User: Which surface of the target does this antibody Fv cover? The target is an AlpA family transcriptional regulator from an unclassified Variovorax, possibly just one domain.

Target: MKNAVNATSEPLKQYPAGALLRVKDICGDRKHGKPGLLPIVSRTWLKWVEEGRVPKGILLGARTRVWPVEQVLAVRKGLAEGLSN

Starting design: VH: EVQLQESGPSLVKPSQTLSLTCSVTGDSITLYLWSWIRKFPGNKLEYMGYIWVGGLTDYHPSLKSRISITRDTSKNQYYLQLNSVTTEDTATYYCARPGYKYWGQGTSVTVSS VL: DIVLTQSPATLSVTPGDSVSLSCRASQSVESYLHWYQQKSHESPRLLIKYTKRLASGIPSRFSGSGSGTDFTLSINSVETEDFGMYFCQQDLSNVPTFGGGTKLEIK

Folding the sequences together gives this model.
């Protein structure tokens, strides 16, 4: 069932407290059927970083940028509150 | 257009707490990062920290023991407290939004007996 | 912390000259290097982001180049409003840092 649109009933991956997420964990990977925590593409997340909407993340080694799951969930909560009444 | 404006005392005595306010207009502070940056005499700029959604903060390691950044979303303001100041904290203090297109005008603070 | 070293400390030029300002990082910052102008009694103004992307509203006489540890801000045909301080800044690492600045002044 690729591209299913019933996102409210689709299970989301659970992460332990303090888990460090790459962009693909945050936004998912449609090509490989991986759901994201947020309904956005990686380009949007990175643009939000550039605009100061989300932190730039933690650099691990030379090329790996990660975000604590708590930061991602804070963004998700803020989006839900902005969409809710 | 987004505008930031610092306010607070221009003179603080050593060992006291420096408290500054940044007032933001033109956008809500709720979903953006908001930082404090200072410029020392001699033109050295230093990132101090930011505050973000839910009151989440990040602080420069050298300041972590004495800095506090808070916000009041109902007033669209965020604040700097720097405890136990010394003359080495004399600087111009800026509020800014990361991405650093938007800065306040800066406020000069002198720490002196 | 990543140290950014700017040179020269002061550059004296006549309007119309073309100039280059250097920023060298103590370790690679990849392309995460940005440039600011600051005139007396003003806040910093973003000129260049990500090494070479001109910020909105910045004249095309400004340009940036470099990668890794060596970066250059170029001003083609300096105008009188260009005199002031120029800073580089990196935000690759977990603690953003700034260079010490280059003063561009009229000869």
């Amino acid at each position: 069932m690729k591209n299913a649109v019933n996102a409210t009933s689709e299970p989301l991956k659970q992460y332990p407290a303090g888990a460090l997420l790459r962009v693909k964990d945050i936004c998912g990977d449609r090509k490989h059927g991986k759901p994201g925590l947020l309904p956005i593409v990686s380009r949007t997340w990175l643009k939000w970083v550039e605009e100061g909407r989300v932190p730039k993340g933690i650099l691990l080694g030379a090329r790996t940028r990660v975000w604590p799951v708590e930061q991602v969930l804070a963004v998700r909560k803020g989006l839900a509150e902005g969409l809710s009444n | 257009e987004v505008q930031l404006q610092e306010s607070g005392p221009s003179l603080v005595k050593p060992s006291q707490t420096l408290s500054l306010t940044c007032s933001v207009t033109g956008d809500s502070i709720t979903l953006y990062l908001w930082s404090w940056i200072r410029k020392f005499p001699g033109n050295k700029l230093e990132y101090m920290g930011y505050i973000w959604v839910g009151g989440l903060t990040d602080y420069h390691p050298s300041l972590k023991s004495r800095i506090s950044i808070t916000r009041d979303t109902s007033k669209n303001q965020y604040y700097l407290q720097l405890n136990s100041v010394t003359t080495e904290d004399t600087a111009t203090y800026y509020c800014a939004r990361p991405g650093y297109k938007y800065w306040g005008q800066g406020t000069s603070v002198t720490v002196s007996s | 912390d990543i140290v950014l070293t700017q040179s020269p400390a002061t550059l004296s030029v006549t309007p119309g000259d073309s100039v280059s300002l250097s920023c060298r990082a103590s370790q690679s910052v990849e392309s995460y290097l940005h440039w600011y102008q600051q005139k007396s009694h003003e806040s910093p103004r973003l000129l260049i982001k990500y090494t070479k992307r001109l910020a909105s509203g910045i004249p095309s006489r400004f340009s940036g180049s470099g990668s890794g540890t060596d970066f250059t801000l170029s001003i083609n045909s300096v105008e009188t409003e260009d005199f002031g301080m120029y800073f580089c800044q990196q935000d690759l690492s977990n603690v953003p840092t700034f260079g010490g600045g280059t003063k561009l002044e009229i000869k």

Model: The heavy chain covers the target's Gly52–Pro55 loop and the helix bearing Gln71, Ala74 and Val75. The light chain meets target Glu50, Lys56, Leu59 and Arg65. Numbering is sequential along each chain. All structures and outcomes here are predictions, with no measured affinities behind them.

User: What does arginine in place of heavy Gly99 do?

Model: It ranks about level with the start, which remains the working design. Glycine grazes target Glu50, whereas arginine hydrogen-bonds to the backbone of target Val49. Repulsion from nearby target Lys56 may cancel that gain.

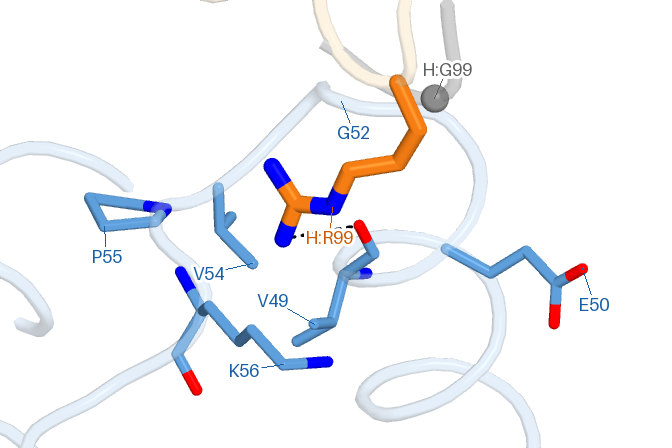
Arginine in place of heavy Gly99 near target Val49, Glu50 and Lys56, with the old side chain gray, the new orange and target residues blue. The close-ups each come from a single predicted structure, whose polar contacts are dashed; a bond that most other predictions lack is treated as absent in the text.

User: And phenylalanine in place of heavy Leu33?

Model: It underperforms in silico and is dropped. Leucine lies against target Gly52 through Pro55, with a backbone hydrogen bond to Gly52. The variant has no reliable placement, so crowding by the ring is only a guess.

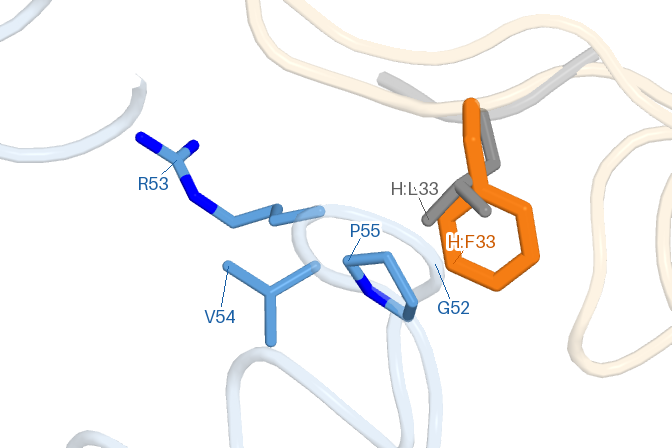
Phenylalanine in place of heavy Leu33, overlaid on the earlier pose beside target Gly52 through Pro55.

User: What about threonine in place of heavy Tyr32?

Model: This ranks worse, so tyrosine stays. Its ring rests against target Arg53, which a short threonine may struggle to reach, but the variant's pose is too uncertain to tell.

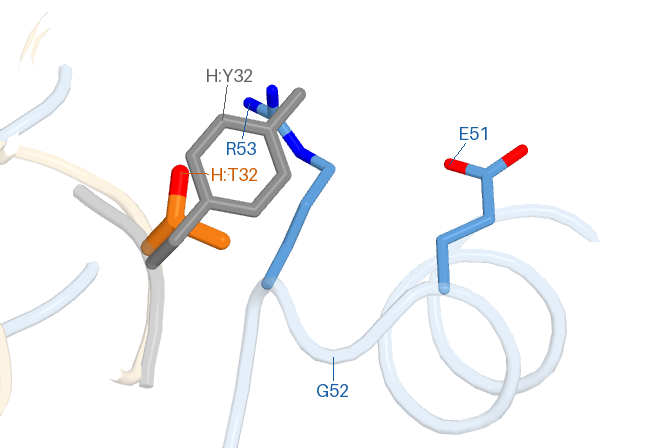
Threonine in place of heavy Tyr32, with target Glu51, Gly52 and Arg53.

User: How does arginine in place of light Leu92 fare?

Model: The ranking hardly moves, and leucine stays. Both touch target Leu59 and hydrogen-bond through their backbone to target Arg65. Arginine adds a bond to the backbone of target Ala62, while heavy Leu33 loses contact with target Arg53.

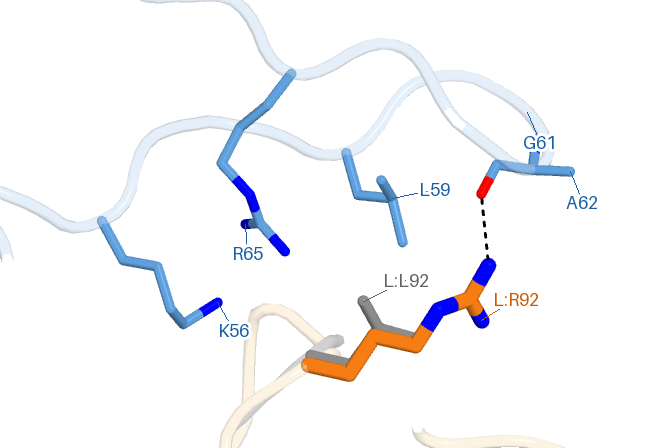
Arginine in place of light Leu92, with target Leu59, Ala62 and Arg65.

User: Serine in place of heavy Leu31?

Model: It performs similarly in silico and is not adopted. Leucine's contact with target Gly78 gives way to a faint one with target Arg53. Light Asn94 gains a backbone hydrogen bond to target Lys56, and heavy Val53 leaves target Ala74. Leucine seems dispensable here.

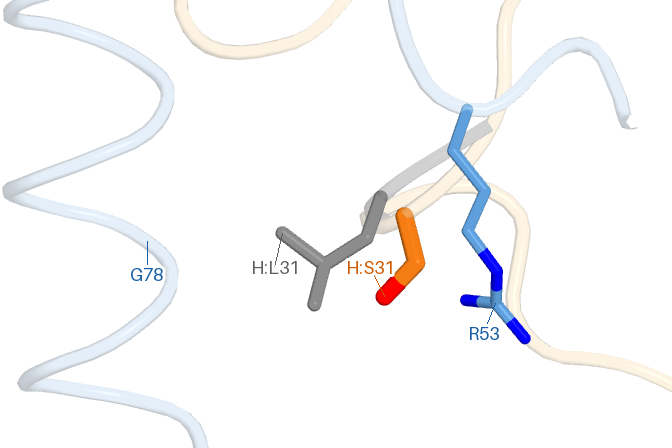
Serine in place of heavy Leu31, with target Arg53 and Gly78.

User: What happens with phenylalanine in place of heavy Leu56?

Model: It outperforms the start in silico and becomes the working design. Leucine only brushes target Ala74, but phenylalanine settles against target Glu70 and Gln71. Its broad ring plausibly covers the carbon portions of those polar side chains, outweighing heavy Val53's lost contact with target Ala74.

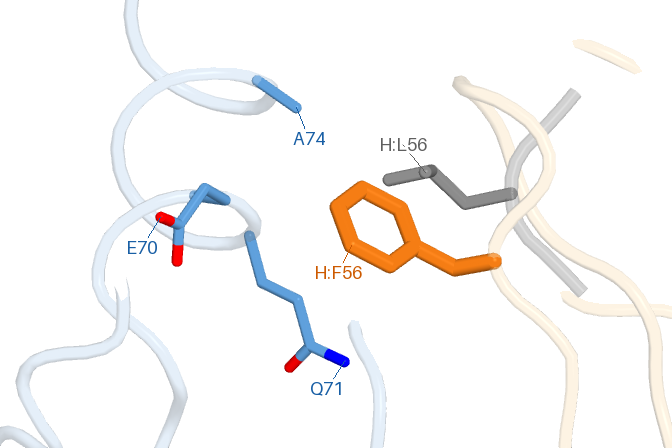
Phenylalanine in place of heavy Leu56, with target Glu70, Gln71 and Ala74.

User: This round pairs glycine in place of heavy Pro98 with aspartate in place of light Tyr32. What follows?

Model: The pair ranks better, and both carry forward. Glycine, like proline, skims target Glu51 and Gly52. Tyrosine has no lasting contact, whereas aspartate forms a salt bridge with target Lys56. Light Asp91 shifts from packing to a salt bridge with that lysine, while light Ser93 loses its bond to it. Light Lys49 gains a hydrogen bond to target Glu50's backbone. Charge pairing is an appealing explanation, but neither substitution is tested alone.

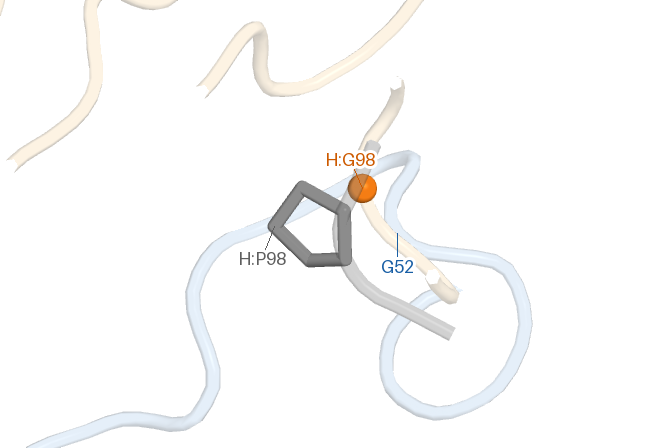
Glycine in place of heavy Pro98, beside target Gly52.

User: And serine in place of heavy Leu31, together with proline in place of heavy Gly99?

Model: Together they underperform in silico, and neither is kept. Serine loses leucine's now faint contact with target Arg53. Proline presses on target Glu51, which glycine only skims, and light Lys49 loses its bond to target Glu50's backbone. Serine's earlier neutral result casts suspicion on the rigid proline, though the background has since changed.

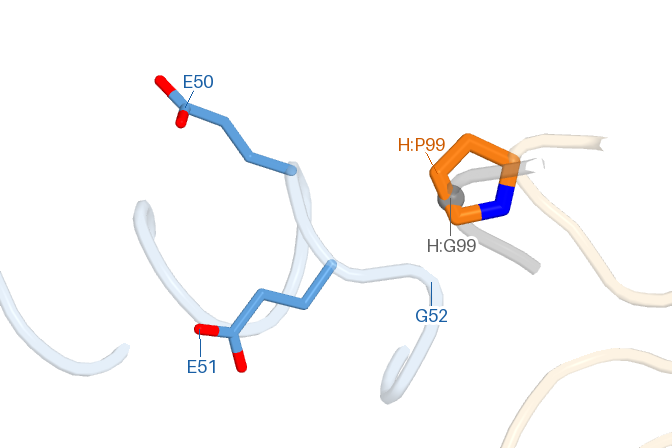
Proline in place of heavy Gly99, with target Glu50, Glu51 and Gly52.

User: What about valine in place of heavy Leu33?

Model: Valine ranks better and joins the working design. It preserves the backbone bond to target Gly52 and the packing against target Gly52, Val54 and Pro55. Heavy Val53 regains target Ala74, while light Lys49 loses its bond to target Glu50's backbone. Given phenylalanine's result, a compact side chain may seat this loop more comfortably.

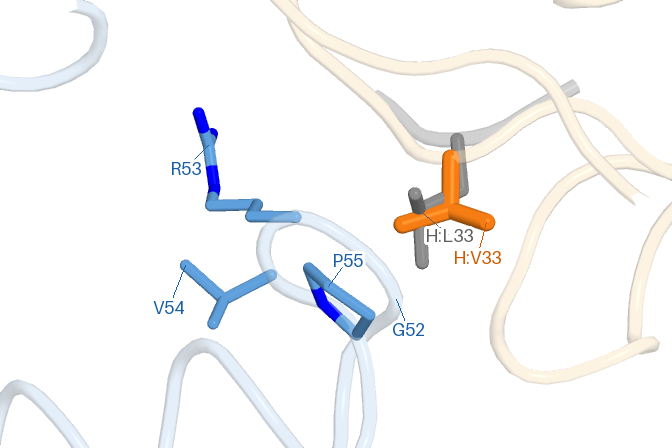
Valine in place of heavy Leu33, with target Gly52 through Pro55.

User: Tyrosine in place of heavy Trp52?

Model: The two rank about equally, so tryptophan remains. Either aromatic hydrogen-bonds to the backbone of target Arg53 and lies against target Val54, Pro55, Gln71 and Val75. Tyrosine adds packing on that arginine without evident benefit.

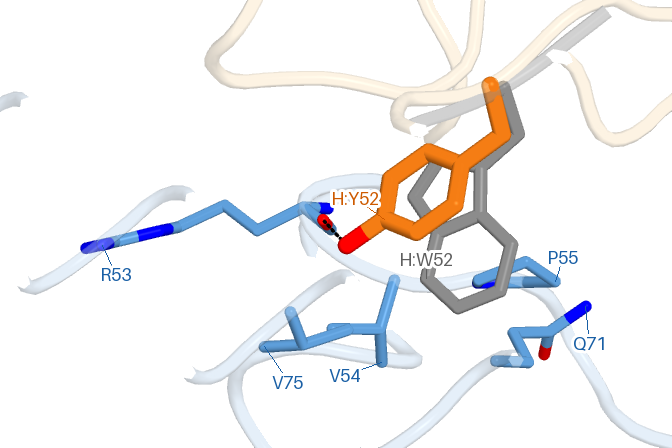
Tyrosine in place of heavy Trp52, with target Arg53, Val54, Pro55, Gln71 and Val75.

User: How about phenylalanine in place of light Tyr50?

Model: It ranks worse and is discarded. Both rings rest on target Glu50, so the contacts leave this unexplained. Tyrosine's hydroxyl may suit the charged surroundings better.

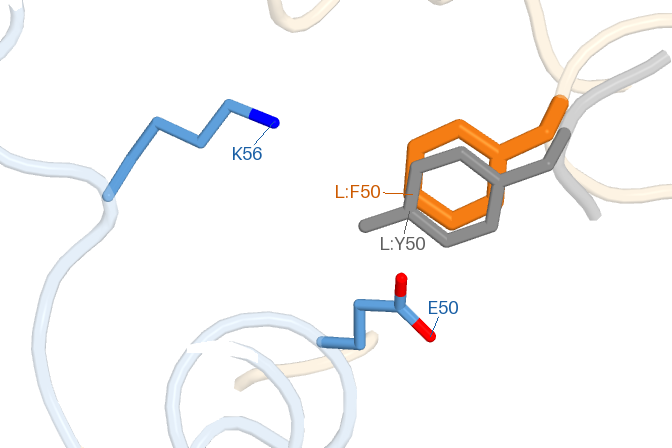
Phenylalanine in place of light Tyr50, with target Glu50 and Lys56.

User: And valine in place of heavy Trp52?

Model: There is little change in rank, and tryptophan stays. Valine touches only target Pro55, giving up the hydrogen bond to target Arg53 and the packing on target Val54, Gln71 and Val75. Those contacts apparently matter less than their extent suggests.

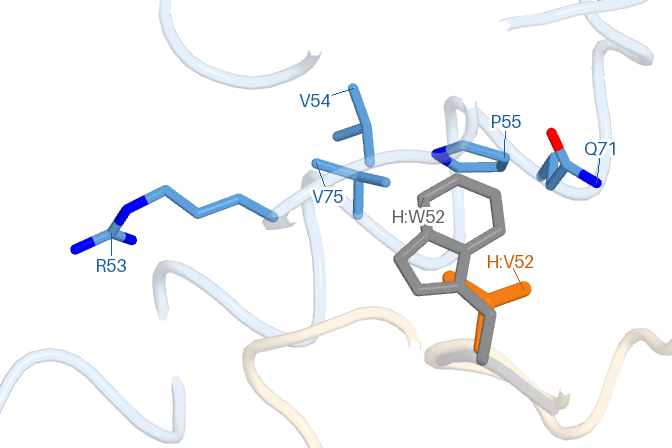
Valine in place of heavy Trp52, with target Arg53, Val54, Pro55, Gln71 and Val75.

User: What comes of asparagine in place of heavy Gly98, plus methionine in place of light Asn94?

Model: This round ranks far worse, and both are dropped. The new asparagine presses on target Gly52, which glycine only grazes. Methionine lies against target Gly57 and Ile58, abandoning Asn94's packing and hydrogen bond with target Leu59. Light Asp32 gains a salt bridge with target Arg65, and light Leu92 a contact with target Leu59. Crowding or the lost bond could be responsible, but the pairing hides which.

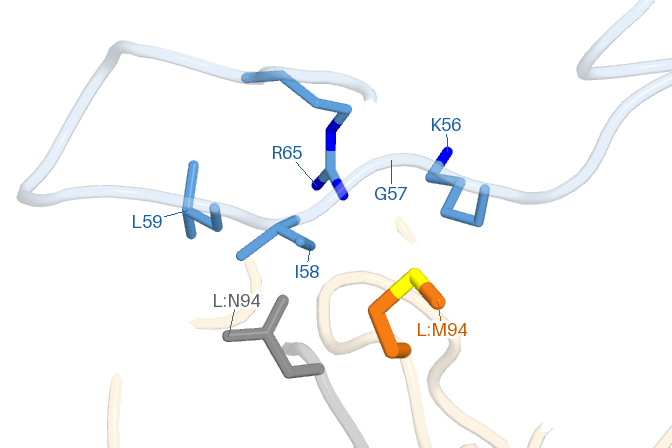
Methionine in place of light Asn94, with target Gly57, Ile58 and Leu59.

User: Glutamine in place of light Glu30?

Model: It ties, roughly, with the working design, which keeps glutamate. The amide turns a glancing contact with target Ala62 into a hydrogen bond to its backbone, and light Leu92 gains packing on target Leu59. The new bond may merely replace one to water.

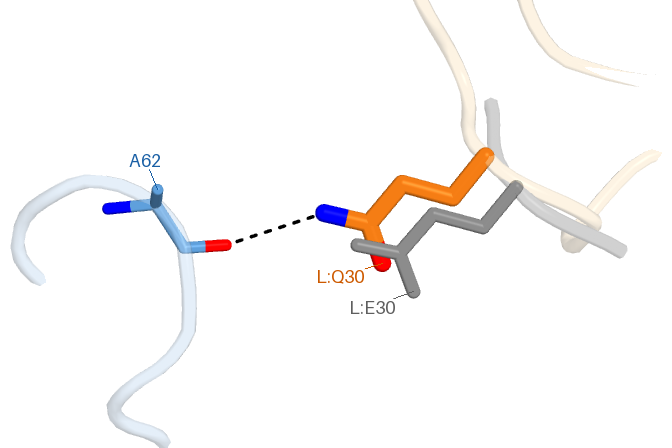
Glutamine in place of light Glu30, beside target Ala62.

User: What about lysine in place of heavy Gly98, with tyrosine in place of light Arg53?

Model: The combination underperforms badly in silico and is set aside. Lysine presses on target Gly52, which glycine only skims, while tyrosine loses arginine's salt bridge with target Glu50 and finds no stable partner. The binder shifts, and heavy Val33 stops packing on target Gly52. Added bulk, lost charge pairing or both could explain it.

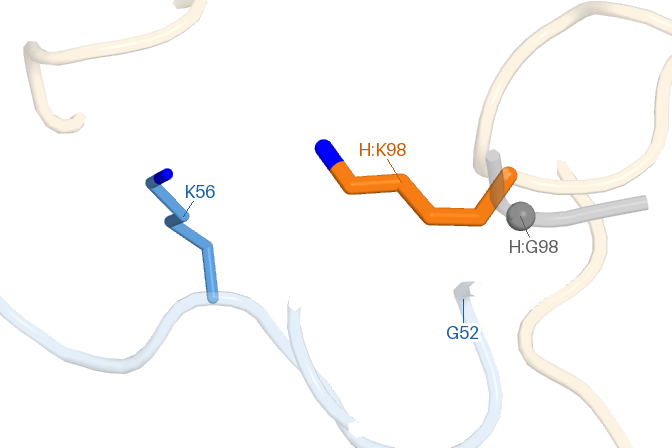
Lysine in place of heavy Gly98, with target Gly52 and Lys56.

User: Which design comes out on top, and what does this target want?

Model: The best carries heavy Val33, Phe56 and Gly98 with light Asp32. It ranks far better than the start, and its predicted interface is moderately confident.

Final design: VH: EVQLQESGPSLVKPSQTLSLTCSVTGDSITLYVWSWIRKFPGNKLEYMGYIWVGGFTDYHPSLKSRISITRDTSKNQYYLQLNSVTTEDTATYYCARGGYKYWGQGTSVTVSS VL: DIVLTQSPATLSVTPGDSVSLSCRASQSVESDLHWYQQKSHESPRLLIKYTKRLASGIPSRFSGSGSGTDFTLSINSVETEDFGMYFCQQDLSNVPTFGGGTKLEIK

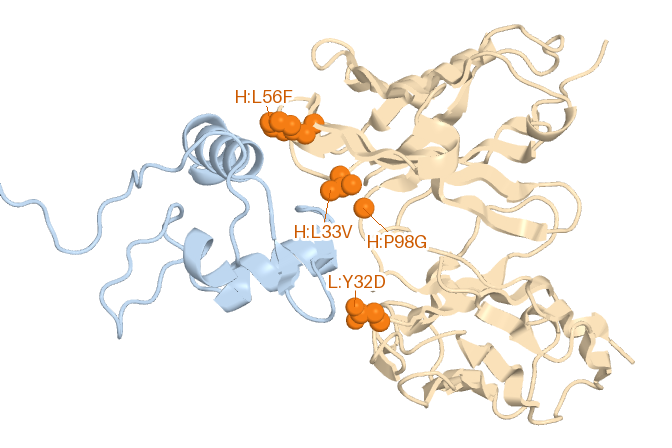
The final complex, with the target pale blue, the binder pale orange and side chains that differ from the start as orange spheres.

The predictions favor a compact hydrophobic residue at heavy 33, its backbone bonded to target Gly52, flanked by heavy Tyr32 against target Arg53. They also favor an aromatic ring at heavy 56 over target Glu70 and Gln71. Heavy 52 covers much of the site yet tolerates tyrosine or valine.

On the light chain, they favor Tyr50 against target Glu50. Light Asp32 pairing with target Lys56, light Arg53 pairing with target Glu50, and light Asn94 bonding to target Leu59 also look worth keeping, as does glycine at heavy 98, although these positions change only in paired substitutions.

The predictions argue against phenylalanine at heavy 33 or light 50, threonine at heavy 32 and, more tentatively, proline at heavy 99 or long or polar side chains at heavy 98. Extra hydrogen bonds to the target's backbone at Val49 or Ala62 bring no predicted gain.